# Tuning an antibody against a TrkA-N domain-containing protein

The target is a TrkA-N domain-containing protein from Candidatus Magnetobacterium bavaricum, or possibly one domain of it: MLRDKDKNLRIEDVKVPDDITPRTVGSLHLKRYPTCMLLAIKTAQERWIYNPPEHQMINPDDTLIIMTTPGERIELRKIFHLIEPS

The starting binder is an antibody Fv: VH: QVQLQQSGPGLVKPSQTLSLTCGISGDSITNIRTRWNWLRQSPSRGLEWLGRTLVYETVQNDYAVSMKSRITINPDTSRNQFSLQLNSVTPEDTAVYYCARIRQDEDGSTSTGLDVWGRGTLVTVSS VL: QSVLTQPPSASGTPGQRVTISCSGSSSNFGSLRINWYQQVPGKPPKLLIYYNDKRPSGVSDRFSGSKSGTSASLAISGLQSEDEADYYCEAFVSSLRVVVFGGGTKLTVL

In silico complex, binder last:
Amino acid sequence: MLRDKDKNLRIEDVKVPDDITPRTVGSLHLKRYPTCMLLAIKTAQERWIYNPPEHQMINPDDTLIIMTTPGERIELRKIFHLIEPS
Amino acid sequence: QVQLQQSGPGLVKPSQTLSLTCGISGDSITNIRTRWNWLRQSPSRGLEWLGRTLVYETVQNDYAVSMKSRITINPDTSRNQFSLQLNSVTPEDTAVYYCARIRQDEDGSTSTGLDVWGRGTLVTVSS
Amino acid sequence: QSVLTQPPSASGTPGQRVTISCSGSSSNFGSLRINWYQQVPGKPPKLLIYYNDKRPSGVSDRFSGSKSGTSASLAISGLQSEDEADYYCEAFVSSLRVVVFGGGTKLTVL
Repeated sequence: MLRDKDKNLRIEDVKVPDDITPRTVGSLHLKRYPTCMLLAIKTAQERWIYNPPEHQMINPDDTLIIMTTPGERIELRKIFHLIEPS
Repeated sequence: QVQLQQSGPGLVKPSQTLSLTCGISGDSITNIRTRWNWLRQSPSRGLEWLGRTLVYETVQNDYAVSMKSRITINPDTSRNQFSLQLNSVTPEDTAVYYCARIRQDEDGSTSTGLDVWGRGTLVTVSS
Repeated sequence: QSVLTQPPSASGTPGQRVTISCSGSSSNFGSLRINWYQQVPGKPPKLLIYYNDKRPSGVSDRFSGSKSGTSASLAISGLQSEDEADYYCEAFVSSLRVVVFGGGTKLTVL
């Protein structure tokens, strides 16, 4: 159990929607979220990928294990449905 | 209870544009958890998915590969409805056309399949 | 390219258990999520099973779904005359962002 810090940080599960095209961790641009850290990916086959690199693929039905705030978590769930700016 | 109301003409001449509208009650076209679909069914080709729209901040449309050159799906958020336009129709486009919803379940990420359907509209393409 | 294949027909007698198969020709079949629909003549399809084995509320527990690496199955237990209908499998192919249907199976209850 992680301690709550300055911004009410929590470890959250974010399930990847089952109707997305596979994409890389880097394509989420998580560095834009100052209190967000991707800790692991739990694949649909129940395998764990710890400290995933930016080129790691994210597939439908994977689960992202993220340390973040509740507000940033809501934004991250939406990112799968947004068109990235060029 | 979610319901879909289809409207549009049942007879279209070859080379013209087929246009149908699907009104939504009990849900919102801008619901991020929903995708709004058009399908058709004929004896010769069976059940075919034509395309869908997802409306959240932007419009994201997906179309069947065979239909991309002729199809447009337009959401109308002010009327809570979405339309199908299929250009340059031929008699091969004669079918019963359906609108239908895909919803994501309570976890927000698992699609339920096409859980709500319109009643269907027979569109005949003939001279 | 994934194509979903179903037998064109199936049959059974009241009280029997009947299965309807759905198979794919691609190496990606294991990643597909199979949905099943019942269509009574003159009506739109009705969702029976989604995500391989999940049953929406209001659907009888006589209907169940399963999937293995190369095929999926819809099972109907305690077959009844009103189960006579067409049955379709369906999947979303995420790499192509398209929905595909099987050709359908006409179930006859004898």

Binder residues carry the prefix H: (heavy chain) or L: (light chain), and target residues carry none. Numbering is sequential along each chain and follows no antibody scheme.

The site has two main parts. One is a charged patch of strands and loop, where Lys15 starts out paired with H:Asp107, Asp19 with H:Arg35 and H:Arg52, and Asp61 with L:Arg33. The other is a helical stretch bearing Arg77, Lys78, Phe80, His81 and Leu82, which runs into a loop of Ile83, Glu84 and Pro85.

All structures here are computer models, and all effects on binding are predicted from them, not measured. Each design is made from the best one so far, called the parent.

## Design 1

What happens on changing H:Glu57 to Pro and H:Gly108 to Tyr?

The modelled interaction gets stronger, and this becomes the parent. In CDR-H3, glycine has no lasting contact, whereas the tyrosine ring lies against Lys78 and His81. In CDR-H2, glutamate only grazes Leu82, and proline grazes His81, Leu82 and Glu84.

H:Thr58 and H:Gln60 now reach the Glu84–Pro85 loop and H:Gln104 hydrogen-bonds to His81, while H:Ile32 and H:Tyr56 stop packing against Lys78. Covering the helix with a ring plausibly helps, but neither replacement is tested alone.

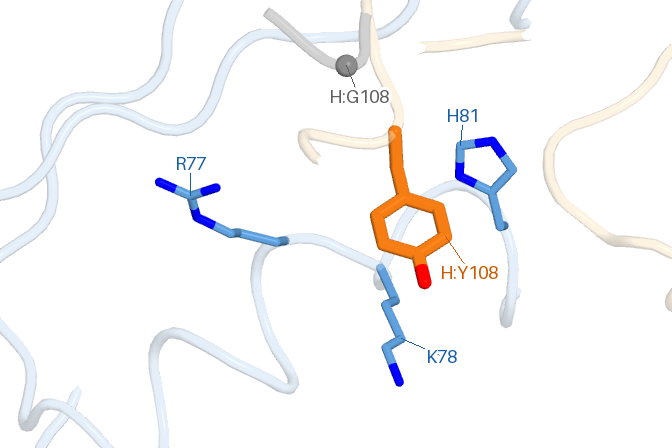
H:Gly108 to Tyr beside Arg77, Lys78 and His81, with the old residue gray, the new one orange and the target's residues blue. The close-ups each come from a single predicted structure, whose polar contacts are dashed; some don't hold up in repeat predictions, and the text doesn't count them.

## Design 2

How does the parent respond to H:Ile32 to Lys with H:Thr110 to Ser?

Predicted affinity is far lower, and both are discarded. In the parent, H:Ile32 of CDR-H1 rests against His81, and H:Thr110 of CDR-H3 brushes Lys15. The variant cannot be placed reliably, so its contacts are unknown. One possibility is that lysine trades nonpolar packing for an unwelcome positive charge near Lys78.

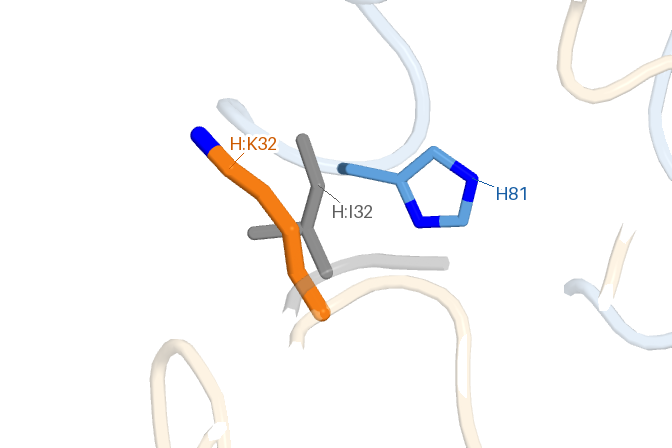
H:Ile32 to Lys, shown with His81.

## Design 3

What does shortening H:Glu106 to Asp do?

This design is predicted to bind better and becomes the parent. The CDR-H3 side chain keeps its negative charge and loses a methylene group. Both versions make only marginal contact with Arg77, so the contacts do not explain the gain.

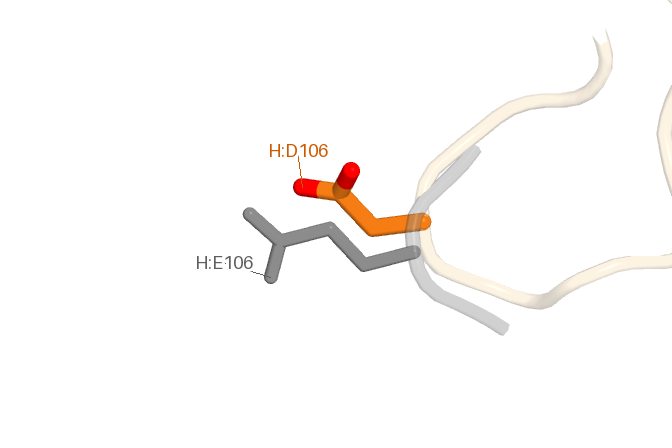
H:Glu106 to Asp, with no target residue near enough to draw.

## Design 4

What follows from H:Pro57 to Ala together with H:Gln60 to Gly?

The modelled interaction gets weaker, so the parent stays. There, proline lies against Glu84 and glutamine against Pro85. Alanine merely skims His81 and Ile83, glycine holds no contact, and H:Ser109 slips off Pro17. Trimming both side chains probably leaves CDR-H2 too little surface against the target loop, and may also make it more flexible.

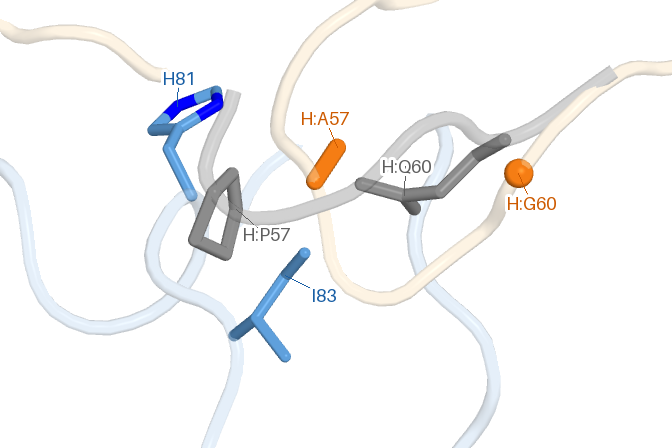
H:Pro57 to Ala and H:Gln60 to Gly near His81 and Ile83, with the old binder laid onto the new pose.

## Design 5

How do H:Tyr56 to Lys and H:Gln104 to Leu fare?

Predicted affinity is higher, and both are carried forward. Tyrosine lightly touches His81 and Leu82, and lysine only His81. Leucine cannot form glutamine's hydrogen bonds to Asp19 and His81, and just grazes the latter.

Elsewhere, H:Pro57 settles against His81 and Leu82, and H:Ser109 bonds to the Lys15 backbone, while H:Gln60 leaves Pro85 and H:Ser111 loses its bonds to Asp18. Closer seating on the helix may outweigh the lost polar contacts, though either replacement could be responsible.

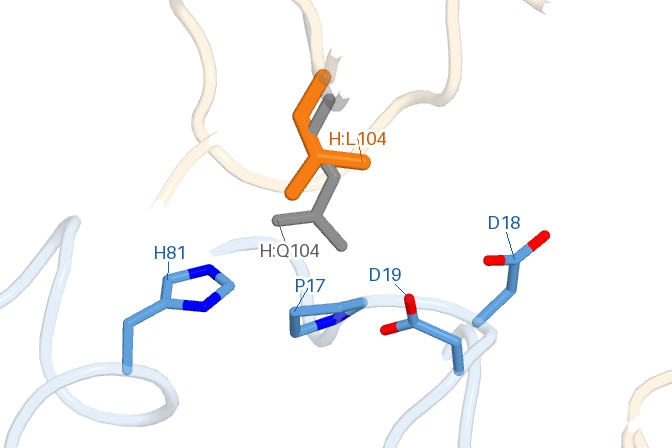
H:Gln104 to Leu among Pro17, Asp18, Asp19 and His81.

## Design 6

What is the effect of combining H:Pro57 to Tyr, H:Tyr108 to Glu and L:Phe92 to Tyr?

The combination is predicted to bind far worse and is dropped. All three positions supply packing in the parent: H:Pro57 along His81 to Glu84, H:Tyr108 against Lys78 and His81, and L:Phe92 of CDR-L3 against Asp18 and Asp19. No trustworthy pose emerges afterward. Added bulk at H:57 and the loss of the ring at H:108 are plausible causes, but the blame cannot be divided.

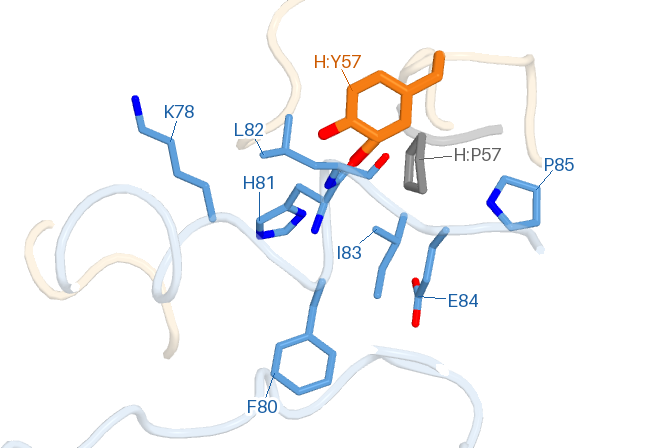
H:Pro57 to Tyr, with Lys78 and the stretch from Phe80 to Pro85.

## Design 7

Does changing L:Val99 to Ile alter the prediction?

Predicted affinity is about the same, and the parent is retained. Neither side chain at this CDR-L3 position keeps contact with the target, so the extra carbon presumably has little to act on. A backbone hydrogen bond appears from H:Ile32 to His81 without evident benefit.

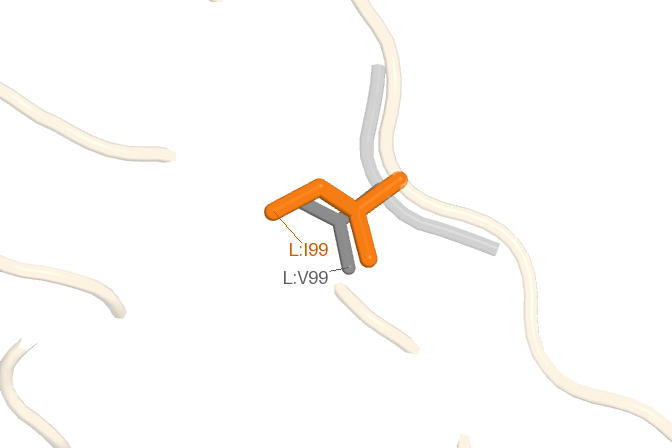
L:Val99 to Ile, with no target residue within drawing range.

## Design 8

What comes of H:Asp106 to Glu paired with L:Val98 to Ile?

The modelled interaction is essentially unchanged, and neither is kept. The backbone hydrogen bond from H:Asp106 to Arg77 disappears, while L:98 stays out of contact with either side chain. Since this reverses design 3 at no clear cost, the advantage of aspartate may depend on the surrounding sequence.

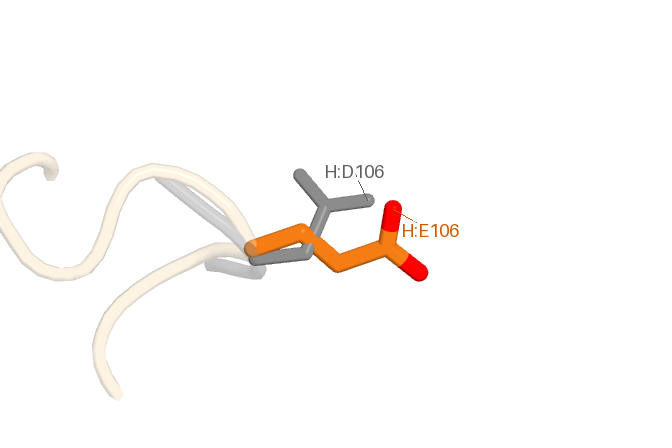
H:Asp106 to Glu, with no target residue close enough to show.

## Design 9

Where do H:Pro57 to Gln, H:Leu104 to Arg and H:Thr112 to Gly lead?

The modelled interaction gets much weaker, and the parent stands. Beforehand, proline covers His81 to Glu84, leucine brushes His81, and threonine has no stable target contact. The new pose is too uncertain to read. Losing proline's fit, adding a charge near His81 or loosening CDR-H3 with glycine could each contribute.

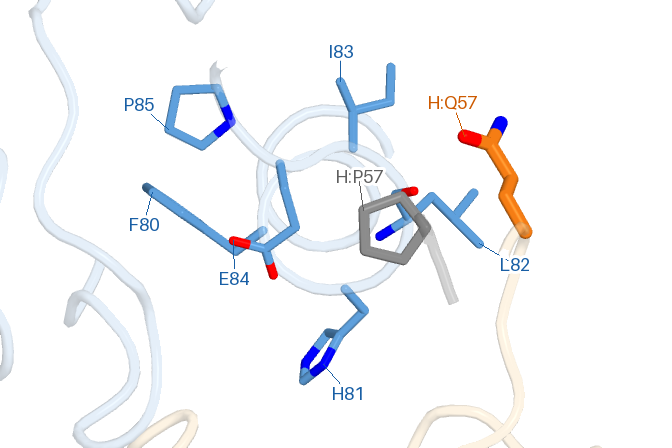
H:Pro57 to Gln beside the target stretch from Phe80 to Pro85.

## Design 10

What if H:Leu54 to Phe accompanies L:Val99 to Ile?

The pair is predicted to bind worse and is set aside. In CDR-H2, leucine has no steady partner, and phenylalanine only just reaches Asp19. L:99 remains off the target, and H:Pro57 loses its packing against His81. Because the light-chain replacement is neutral in design 7, phenylalanine is the likely cause, perhaps by nudging its loop out of position in this parent.

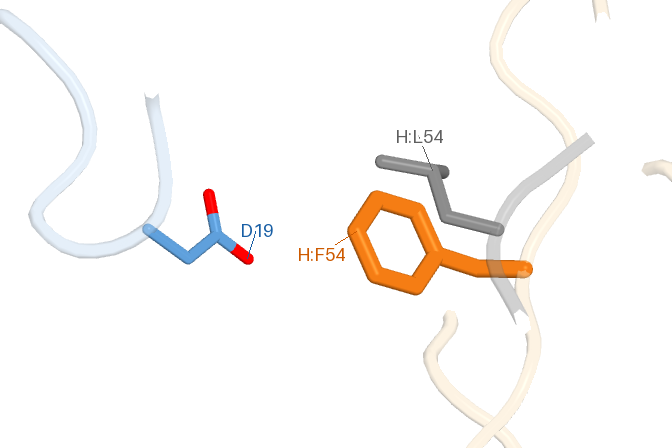
H:Leu54 to Phe, shown with Asp19.

## Design 11

How does the binder do with H:Pro57 to Arg and H:Tyr108 to Arg?

Predicted affinity is much lower, so both are rejected. H:Arg57 forms a salt bridge with Glu84 and lies against it, but gives up proline's hold on His81, Leu82 and Ile83. H:Arg108 skims Lys15, where tyrosine covers Lys78 and His81.

The pose shifts: H:Ile32 comes off Lys78, H:Thr58 comes off Glu84, and the backbone bond to Arg77 passes from H:Asp106 to H:Asp107. A new charge pair apparently cannot repay so much lost packing.

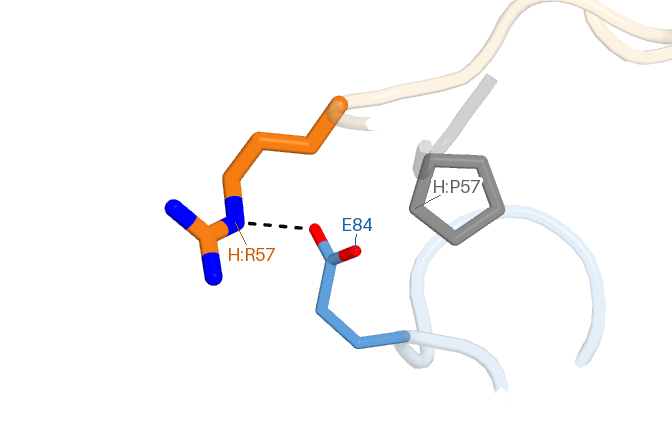
H:Pro57 to Arg near Glu84, with the old binder superimposed on the new pose.

## Design 12

What results from H:Asp106 to Glu with H:Thr110 to Ser?

Predicted binding holds roughly level, and the parent remains. This time glutamate keeps the backbone bond to Arg77, and serine grazes Asp18 where threonine has no lasting contact. H:Tyr108 gains packing against Arg77, while H:Ser109 loses its bond to the Lys15 backbone and its contact with Pro17. Serine's tolerability here suggests that H:Lys32 is the larger problem in design 2.

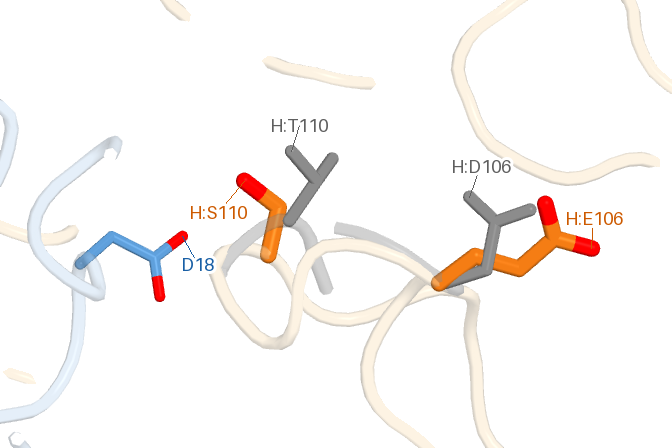
H:Asp106 to Glu and H:Thr110 to Ser, shown with Asp18.

## Design 13

What happens when H:Leu54 to Phe, H:Thr58 to Ile and L:Val99 to Ile come together?

The modelled interaction gets stronger, and all three enter the parent. Threonine lies against Glu84, whereas isoleucine spans both Glu84 and Pro85. H:Phe54 again only brushes Asp19, and L:Ile99 stays clear of the target. H:Arg52 gains packing against Asp19 and H:Gln60 bonds to its backbone, while L:Arg97 loses its bond there and H:Tyr108 loses packing against His81.

This design differs from design 10 only at H:58, so isoleucine earns the credit in this setting. Its larger, wholly nonpolar side chain probably suits the ring of Pro85.

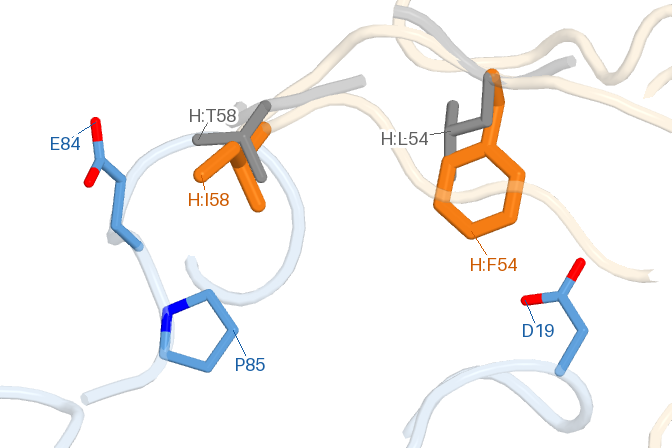
H:Thr58 to Ile and H:Leu54 to Phe, with Asp19, Glu84 and Pro85.

## Design 14

What does H:Pro57 to Tyr do on its own?

It is predicted to bind far worse, and proline stays. Tyrosine hydrogen-bonds to Glu84 and rests on it, but no longer packs against His81, Leu82 or Ile83. The Asp19 contacts gained in design 13 vanish, as does a bond from H:Ile32 to His81, although H:Tyr108, L:Tyr51 and L:Arg97 pick up contacts.

This replacement isolates position H:57. Since the design with the smaller alanine also suffers, size alone is an unlikely explanation. Proline's compact ring and constrained backbone may both matter.

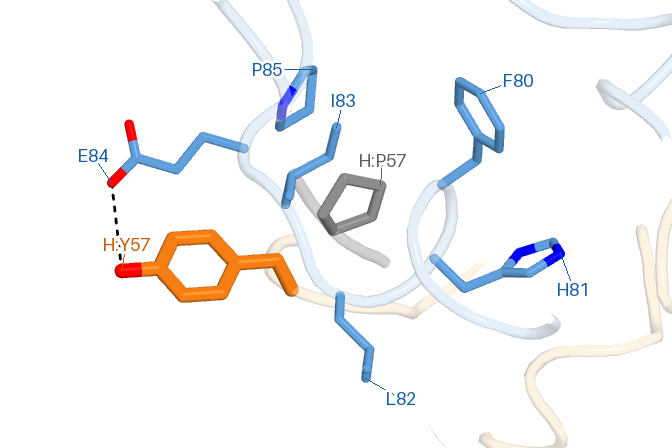
H:Pro57 to Tyr alongside Phe80 through Pro85.

## Design 15

How do H:Thr110 to Arg and L:Val98 to Ile affect the complex?

Predicted affinity is higher, making this the parent. Threonine only grazes Lys15, but arginine forms a salt bridge with Asp61, lies against Asp18 and Asp61, and hydrogen-bonds to the Val16 backbone. L:98 has no steady contact before or after.

L:Ser94 also bonds to Asp61, L:Arg97 meets Asp19, and H:Tyr108 regains its His81 packing. H:Ser109 loses its Lys15 backbone bond and Pro17 contact, and H:Ile32 its bond to His81. A long, positive side chain suits this acidic patch, so arginine is the likelier contributor, though it is not tested alone.

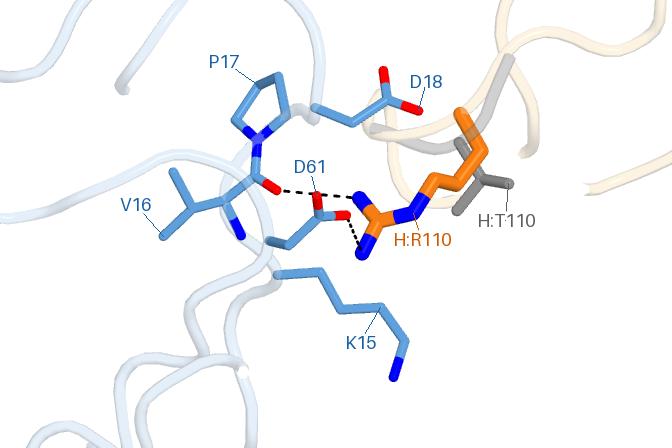
H:Thr110 to Arg among Lys15, Val16, Pro17, Asp18 and Asp61.

## Design 16

What is the outcome of H:Phe54 to Leu with H:Pro57 to Arg?

The modelled interaction gets far weaker, and neither is adopted. Proline touches every residue from Phe80 to Glu84, while arginine packs only against Ile83. Leucine gives up a faint contact with Asp19.

Packing is also lost between H:Arg52 and Asp19, H:Ile58 and Pro85, and H:Arg110 and Asp18. New contacts, including a salt bridge from H:Asp107 to Arg73, do not compensate. Design 14 makes the loss of proline the main suspect.

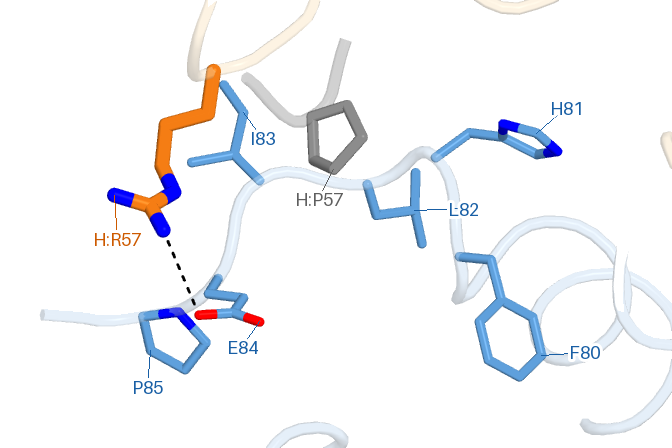
H:Pro57 to Arg next to Phe80 through Pro85.

## What the target wants

The best binder is design 15, predicted to bind far better than the start: VH: QVQLQQSGPGLVKPSQTLSLTCGISGDSITNIRTRWNWLRQSPSRGLEWLGRTFVKPIVQNDYAVSMKSRITINPDTSRNQFSLQLNSVTPEDTAVYYCARIRLDDDYSRSTGLDVWGRGTLVTVSS VL: QSVLTQPPSASGTPGQRVTISCSGSSSNFGSLRINWYQQVPGKPPKLLIYYNDKRPSGVSDRFSGSKSGTSASLAISGLQSEDEADYYCEAFVSSLRIIVFGGGTKLTVL

Its new residues are H:Phe54, H:Lys56, H:Pro57, H:Ile58, H:Leu104, H:Asp106, H:Tyr108, H:Arg110, L:Ile98 and L:Ile99. Some may simply have travelled with useful partners.

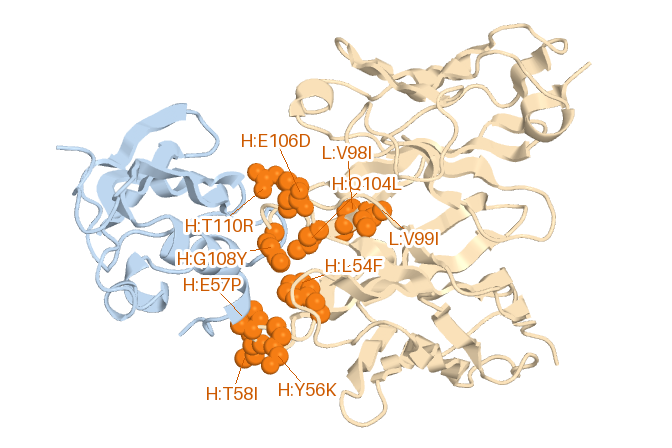
The whole final complex, with the target pale blue, the binder pale orange and side chains that differ from the start as orange spheres.

Along the helix and the loop after it, the predictions favor close packing. That means proline at H:57 against Phe80 to Glu84, a nonpolar branched side chain at H:58 against Pro85, and an aromatic ring at H:108 with isoleucine at H:32 over Lys78 and His81. The evidence is most direct for H:57 and H:58.

On the charged patch, the models favor arginines facing aspartates: H:Arg35 and H:Arg52 at Asp19, L:Arg33 now at Asp18, and H:Arg110 at Asp61, with L:Phe92 covering Asp18 and Asp19. The first three are never varied, so their role is inferred from contacts alone.

Conservative replacements at L:98 and L:99 appear to matter little, and the preference for aspartate at H:106 is inconsistent. The predictions argue against replacing H:Pro57, even to gain a hydrogen bond or salt bridge with Glu84, and, more tentatively, against putting charged side chains at H:32 or H:108.